# Side-chain replacements in a minibinder against a DUF3717 protein

The target was a DUF3717 domain-containing protein from Burkholderiaceae.

Target sequence: MNDELIERVAAHIARYLERNPAAADTVEGVHAFWIGAQCAQESLDVTQAALEYLLEQGAIMNVPVGNRMLWRAIRQSDRAGP

Starting binder sequence: MSKEEALRILKKHKDDFKDLLEIFKEMKEKGIDGSGVGSAMARGAAAIYKELTGDDSFEKALKNVKDSKEYTDLMISLNEKLLEVAEKLEN

A model of the two together, with the target as the first chain:
Amino acid sequence: MNDELIERVAAHIARYLERNPAAADTVEGVHAFWIGAQCAQESLDVTQAALEYLLEQGAIMNVPVGNRMLWRAIRQSDRAGP
Amino acid sequence: MSKEEALRILKKHKDDFKDLLEIFKEMKEKGIDGSGVGSAMARGAAAIYKELTGDDSFEKALKNVKDSKEYTDLMISLNEKLLEVAEKLEN
Repeated sequence: MNDELIERVAAHIARYLERNPAAADTVEGVHAFWIGAQCAQESLDVTQAALEYLLEQGAIMNVPVGNRMLWRAIRQSDRAGP
Repeated sequence: MSKEEALRILKKHKDDFKDLLEIFKEMKEKGIDGSGVGSAMARGAAAIYKELTGDDSFEKALKNVKDSKEYTDLMISLNEKLLEVAEKLEN
């Protein structure tokens, strides 16, 4: 819905992954721990949309494990689209 | 973090800690490199465990982990112990 907000949250996710290129977590973990307190006051739906935005760009991937979805960087080369 | 806050977070995310435990068990079984998986949740889990039990060994071990096998073993142990604490507190 709010593309500016979604892109801001996506930038925080990308920055976290830049510092932690092997990091992976569920949307709840990303929302709670990757994006900082300012972004975490937004709904989980915004975090989900930001992850989907990054997925669409090819910057991250999702991996089903058990009955959960993990979100992670594809490779270090993927986080900014070399 | 207060003990009350730690209990609230543990209850809210109990299923997430369970899912992470199963993820790490699968990765260990298959020999998959789990480095970085759930790392932010790991720090949260270690802080909660420290607050609820007084044991900071997981927090310290996570800061000093040297390879993916040690990390995977730590994550399994941490999540198992944290879920044991959660079970005791529910009953």

Every structure and every verdict on binding below came from prediction, with nothing measured.

## Aspartate 16 to serine

The first mutant changed aspartate 16 to serine in the binder's first helix, and it scored about level with the starting design. The start had no reliably modelled binding position, so there were no old contacts to compare. Ser16, smaller and uncharged, made no lasting contact with the target, and the replacement was not kept.

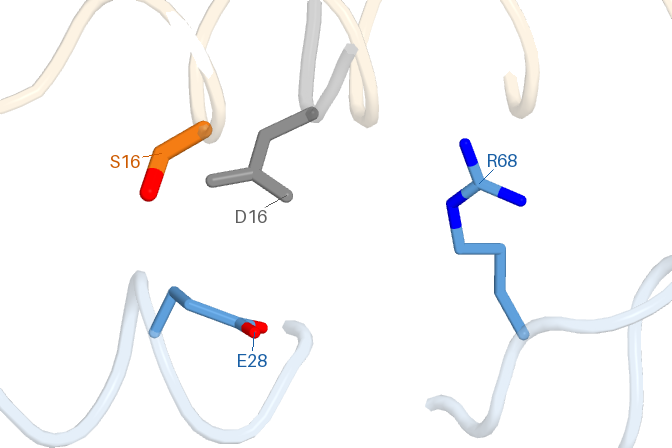
Aspartate 16 to serine, with the old side chain in gray, the new one in orange, and target residues Glu28 and Arg68 in blue. Throughout, dashed lines are the polar contacts of just the one model drawn; the text goes by what most predictions agree on, which may be fewer bonds.

## Valine 37 to isoleucine

Changing valine 37 to isoleucine, in a binder loop, was computed to be unfavorable. Isoleucine keeps valine's branched, hydrophobic character and adds one carbon. The site may have had little spare room, but neither design docked convincingly enough to show this.

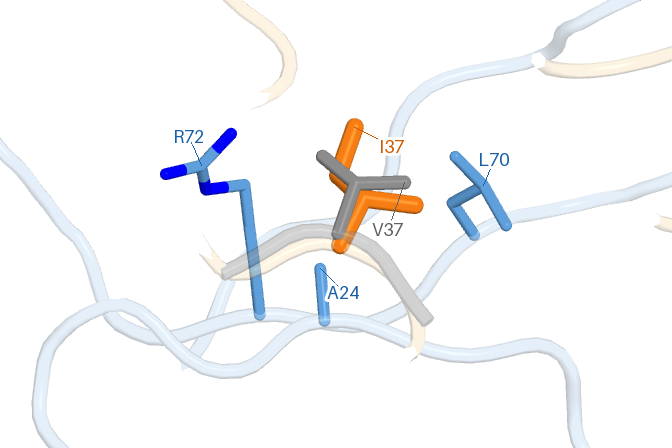
Valine 37 to isoleucine, with the target's Ala24, Leu70 and Arg72.

## Glycine 36 to tryptophan

In the same loop, glycine 36 to tryptophan scored below the starting design. The binding position stayed uncertain, so contacts offered no explanation. Glycine permits backbone angles that other residues resist, and a bulky tryptophan could have strained or crowded the loop.

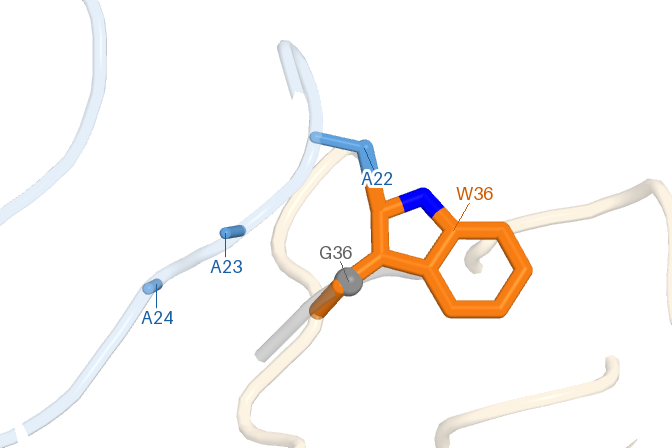
Glycine 36 to tryptophan, beside target residues Ala22, Ala23 and Ala24.

## Aspartate 15 to leucine

Predicted affinity was essentially unchanged by aspartate 15 to leucine, in the first helix. Trading a negative charge for a hydrophobic group left the binder still without a well-defined place on the target. The start remained the best design so far.

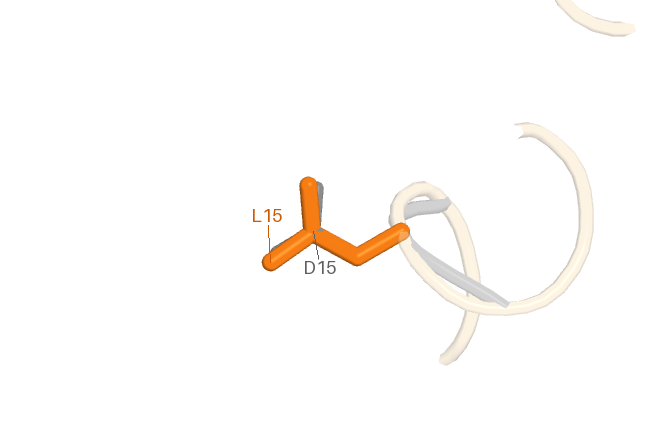
Aspartate 15 to leucine, with the old binder overlaid on the new pose and no target residue near enough to draw.

## Valine 37 to arginine

Back in the loop, valine 37 to arginine gave lower predicted affinity than the start. Neither model supplied trustworthy contacts. Arginine is long and charged whereas isoleucine is nonpolar, yet both outsize valine, which suggested bulk as a shared problem.

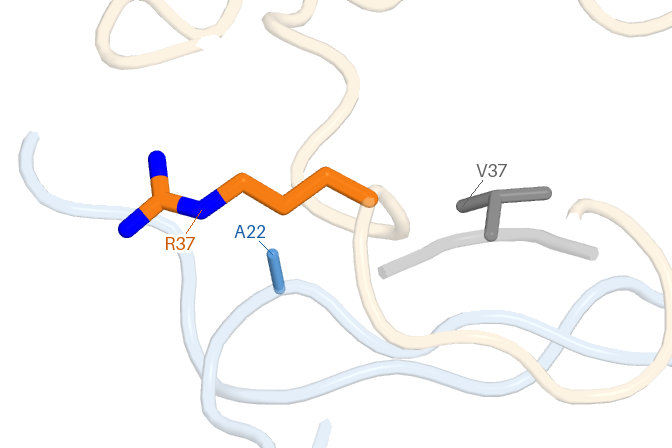
Valine 37 to arginine near the target's Ala22, with the old binder overlaid on the new pose.

## Serine 39 to glutamate

Serine 39 to glutamate, in the second helix, scored above the starting design. Where the binder's placement had been uncertain, Glu39 now formed a hydrogen bond with the target's Tyr16 and rested against its Ala23. Glutamate reaches farther than serine, and its carboxylate is a good acceptor for a tyrosine hydroxyl, which plausibly helped settle the complex. This mutant became the best design so far.

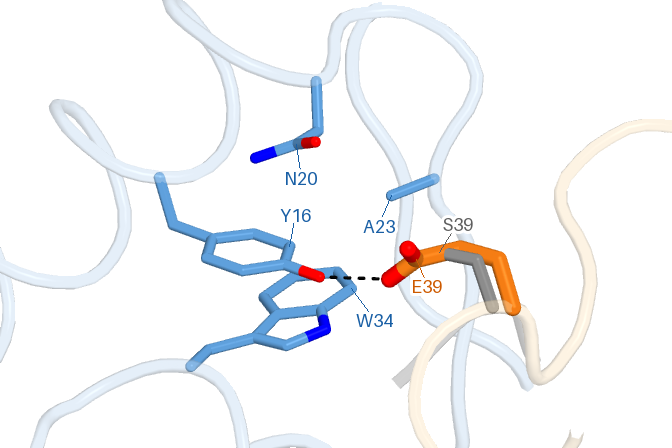
Serine 39 to glutamate, with target residues Tyr16, Asn20, Ala23 and Trp34.

## Isoleucine 23 to alanine

With Glu39 in place, isoleucine 23 to alanine was computed to be strongly unfavorable. From the first helix, Ile23 had nestled against Val65, Arg68 and Leu70 on the target's strands. With alanine, the binder lost its defined position altogether, probably because a lone methyl group could not cover that largely nonpolar surface. Isoleucine stayed.

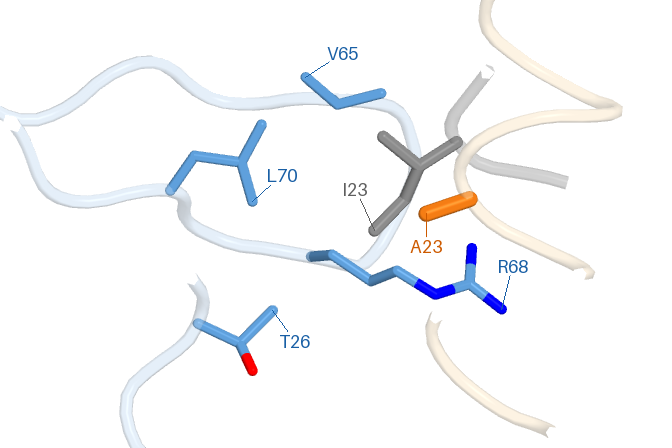
Isoleucine 23 to alanine, with the target's Thr26, Val65, Arg68 and Leu70.

## Valine 37 to methionine

The mutant changing valine 37 to methionine scored far below the best design so far. Val37 had leaned on the target's Leu70, whereas the methionine version could not be placed reliably. All three larger residues tried at this loop position had now fared worse than valine, suggesting that hydrophobicity alone was insufficient and a compact shape mattered.

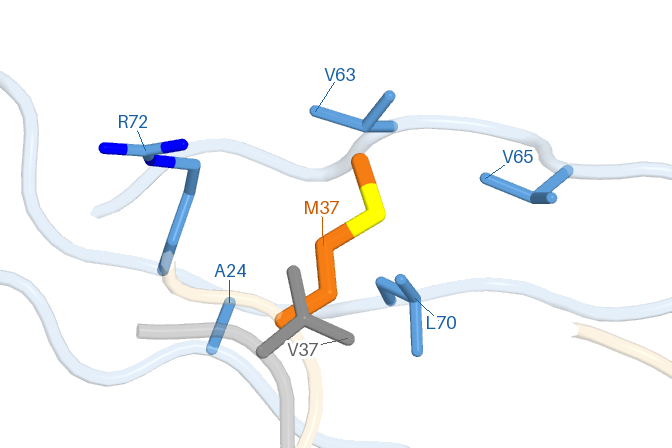
Valine 37 to methionine, among target residues Ala24, Val63, Val65, Leu70 and Arg72.

## Glycine 44 to valine

Glycine 44 to valine, in the second helix, gave much higher predicted affinity. Glycine had made no consistent contact, while valine pressed against the target's Phe33. Binder His13 also met Phe33, although binder Ile23 lost touch with the target's Val65. Covering an aromatic ring with a hydrophobic side chain was a likely source of the gain, and removing a flexible glycine may also have steadied the helix. Val44 was carried forward with Glu39.

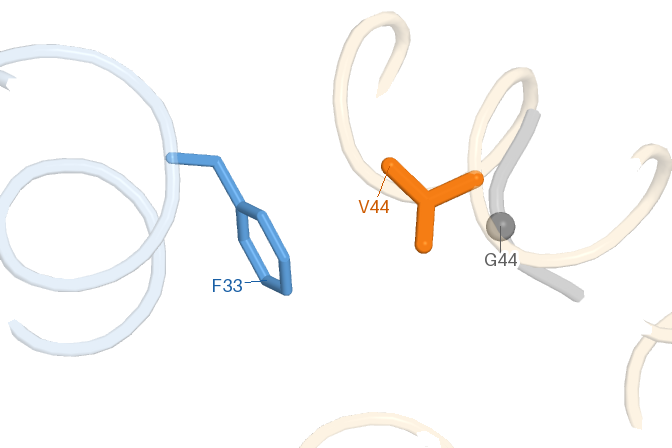
Glycine 44 to valine, next to the target's Phe33.

## Leucine 20 to tyrosine

In the first helix, leucine 20 to tyrosine scored far above the best design so far. Leucine had lacked a stable partner, but tyrosine lay against the target's Asp25 and hydrogen-bonded to it. Its longer reach and hydroxyl tip probably suited this polar loop residue.

Elsewhere, binder His13 left the target's Phe33, binder Glu26 exchanged a hydrogen bond to the backbone of target Gly66 for simple packing, and the backbone of binder Ser35 lost its hydrogen bond to target Arg72. The new interaction apparently outweighed these losses. Tyr20 joined Glu39 and Val44.

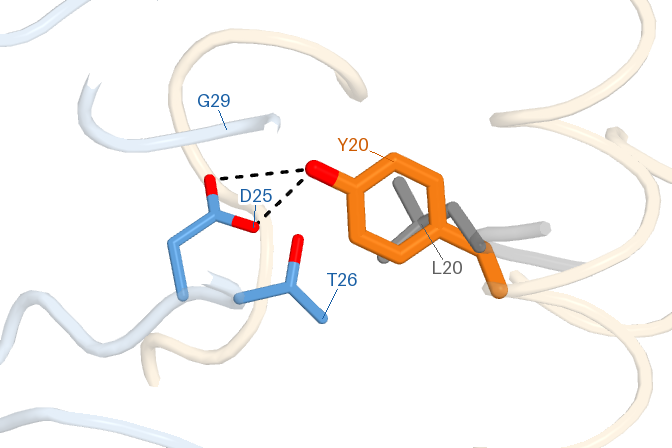
Leucine 20 to tyrosine, with target residues Asp25, Thr26 and Gly29.

## Aspartate 16 to leucine

Aspartate 16 to leucine was computed to be neutral. Aspartate had only grazed the target's Glu28, whereas leucine packed against both Glu28 and Phe33. Binder His13 and Tyr20 also gained contact with that ring, but binder Ala40 lost it, and binder Ile23 parted from target Leu70. Gains and losses may have canceled. Like serine earlier, leucine was not adopted here.

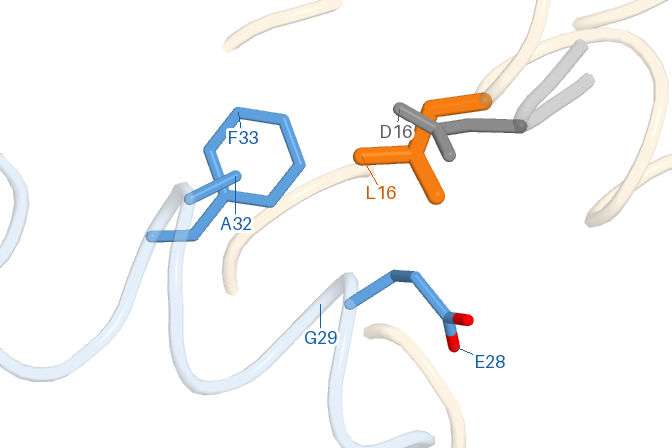
Aspartate 16 to leucine, with the target's Glu28, Gly29, Ala32 and Phe33.

## Glutamate 26 to glutamine

Changing glutamate 26 to glutamine in the first helix left predicted affinity about where it was. Glutamate had touched the target's Val65 and Gly66, and glutamine kept only Gly66, while the backbone of binder Ser35 regained its bond to target Arg72. The charge seemed dispensable, consistent with its having no salt-bridge partner on the target. Glu26 was retained.

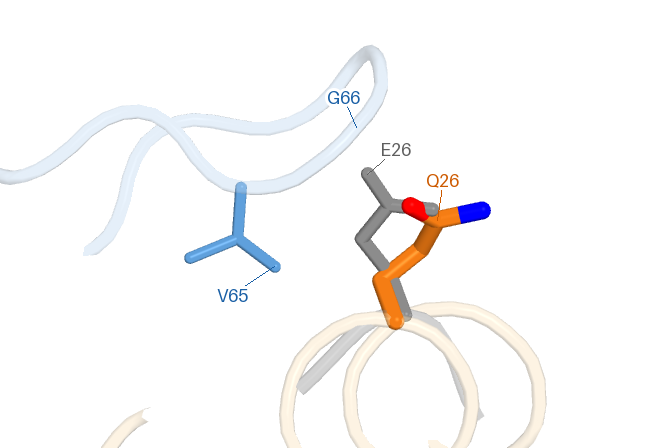
Glutamate 26 to glutamine, beside target residues Val65 and Gly66.

## Isoleucine 23 to methionine

Isoleucine 23 to methionine scored on a par with the best design so far and was set aside. Methionine preserved contact with the target's Arg68 but not Leu70. Binder His13 and Tyr20 picked up target Phe33, while binder Asp19 lost its salt bridge to Arg68 and binder Glu26 lost its packing. Set against the alanine result, this suggested that position 23 needed a sizable hydrophobic group, with some freedom in shape.

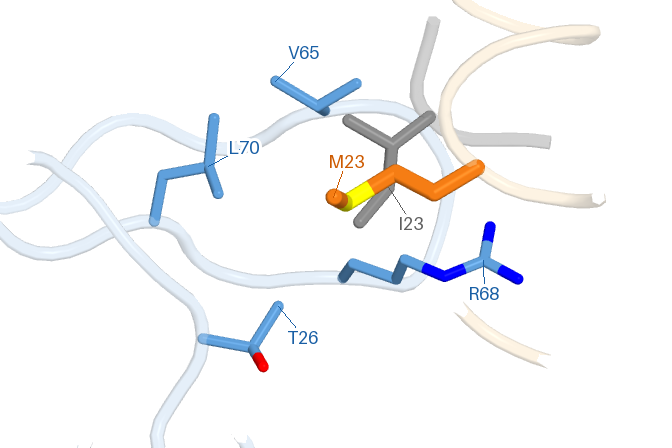
Isoleucine 23 to methionine, with the target's Thr26, Val65, Arg68 and Leu70.

## Arginine 43 to tyrosine

In the second helix, arginine 43 to tyrosine made little difference to predicted affinity. Arginine had merely brushed the target's Tyr16, and the new ring found no steady partner. Binder Glu39 also lost its contacts with target Tyr16 and Ala23. Why that carried no evident cost was unclear, a caution against crediting too much to one modelled hydrogen bond. Arg43 remained.

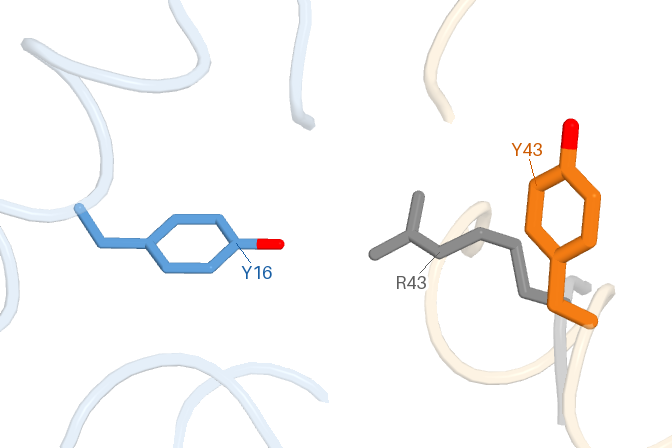
Arginine 43 to tyrosine, near the target's Tyr16.

## Leucine 82 to valine

The replacement of leucine 82 by valine, in the fourth helix, was computed to be neither favorable nor unfavorable. Neither side chain engaged the target. The hydrogen bond from binder Ser35's backbone to target Arg72 reappeared without apparent benefit, and leucine was kept.

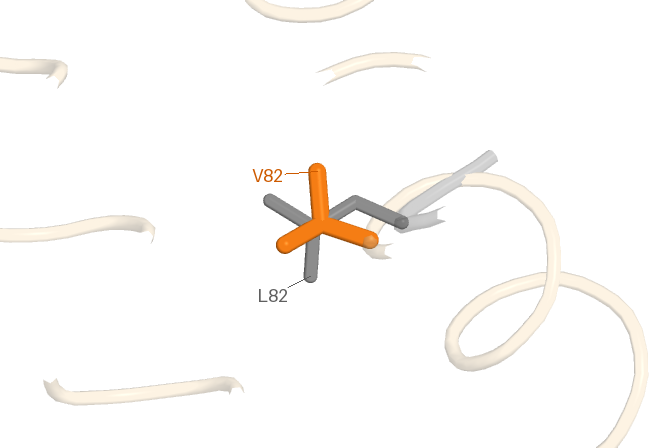
Leucine 82 to valine, with no target residue close enough to show.

## Glutamate 22 to tyrosine

Glutamate 22 to tyrosine, in the first helix, scored about the same as the best design so far. Glutamate had lain against the target's Arg68 and formed a salt bridge with it. Tyrosine spread across target Gly66, Asn67 and Arg68, hydrogen-bonding to both the backbone and side chain of Asn67. The broader contact may only have repaid the lost charge pairing, and it was not carried forward.

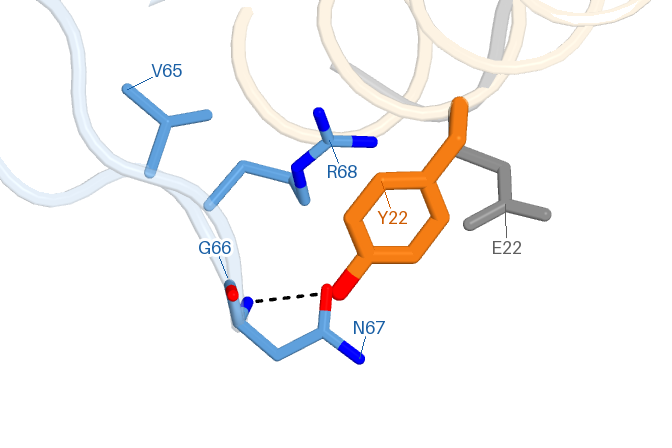
Glutamate 22 to tyrosine, with target residues Val65, Gly66, Asn67 and Arg68.

## Glutamate 39 to glycine

With glutamate 39 changed to glycine, predicted affinity was lower. The hydrogen bond to the target's Tyr16 disappeared, along with packing against Tyr16 and Ala23, and the returning bond between binder Ser35 and target Arg72 did not compensate. Because the position 43 mutant had shed the same contacts harmlessly, glycine's tendency to loosen a helix may have contributed. Glu39 stayed.

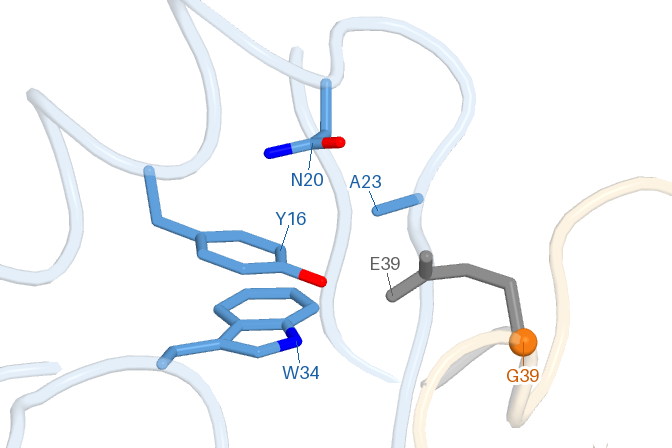
Glutamate 39 to glycine, with the target's Tyr16, Asn20, Ala23 and Trp34.

## Lysine 11 to arginine

Lysine 11 to arginine, in the first helix, was computed to have no appreciable effect. The swap preserved the positive charge, and neither residue held a contact with the target. The best design so far was unchanged.

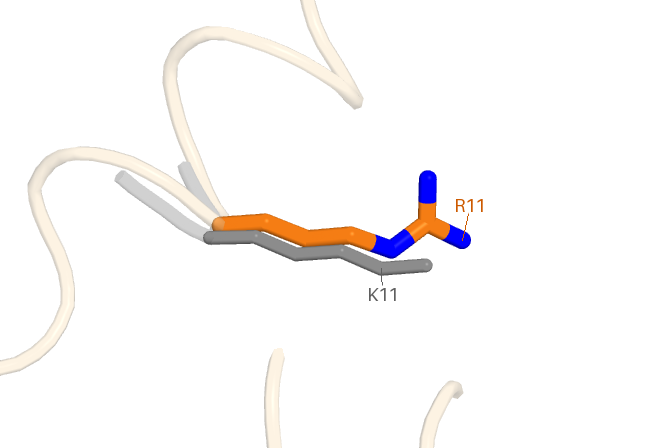
Lysine 11 to arginine, with no target residue within drawing range.

## Methionine 27 to isoleucine

Methionine 27 to isoleucine, also in the first helix, scored level with the best design so far and was not kept. Methionine had rested on the target's Val65, which the shorter isoleucine scarcely reached. Close packing at this spot therefore seemed to contribute little.

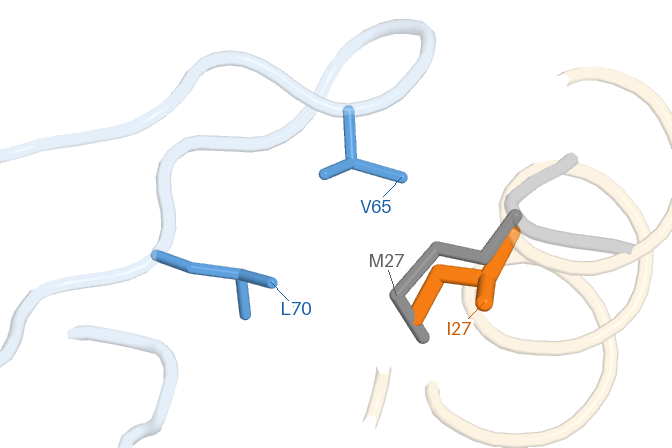
Methionine 27 to isoleucine, beside target residues Val65 and Leu70.

## The final design and what the target wants

The best design overall combined serine 39 to glutamate, glycine 44 to valine and leucine 20 to tyrosine. It scored far above the start, and its interface was predicted with confidence.

Final binder sequence: MSKEEALRILKKHKDDFKDYLEIFKEMKEKGIDGSGVGEAMARVAAAIYKELTGDDSFEKALKNVKDSKEYTDLMISLNEKLLEVAEKLEN

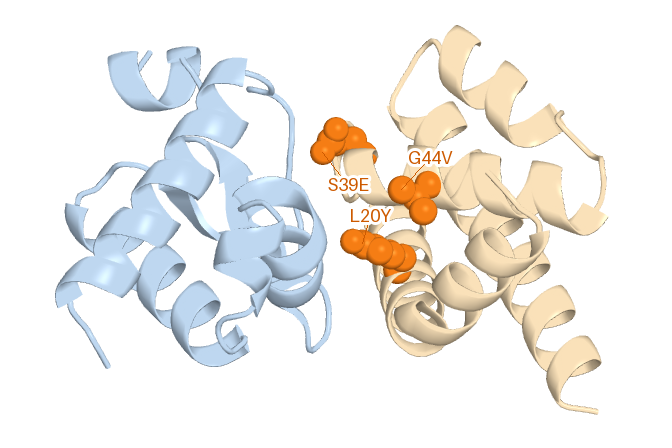
The whole final complex, with the target in pale blue, the binder in pale orange and the side chains that differ from the start as orange spheres.

On the binder's first helix, the predictions favored tyrosine at position 20, hydrogen-bonded to the target's Asp25, and a substantial hydrophobic residue at 23, facing the target's strands around Arg68 and Leu70. Binder Asp19 and Glu22 formed salt bridges with that arginine, although each bridge was lost in one mutant without a net penalty.

On the second helix, they favored glutamate at 39, reaching the target's Tyr16, and hydrophobic valine at 44, which joined binder Ala40 and Met41 around the target's Phe33. In the intervening loop they favored small residues: binder Gly36 and Gly38 made backbone-to-backbone hydrogen bonds with target Ala24, and binder Val37 fitted against target Leu70.

The replacements tried at binder positions 11, 15, 16, 22, 26, 27, 43 and 82 brought no predicted benefit, even when they added contacts. The changes to avoid, by these predictions, were enlarging residues 36 or 37, trimming 23 to alanine, reverting to leucine at 20, and leaving serine at 39 or glycine at either 39 or 44.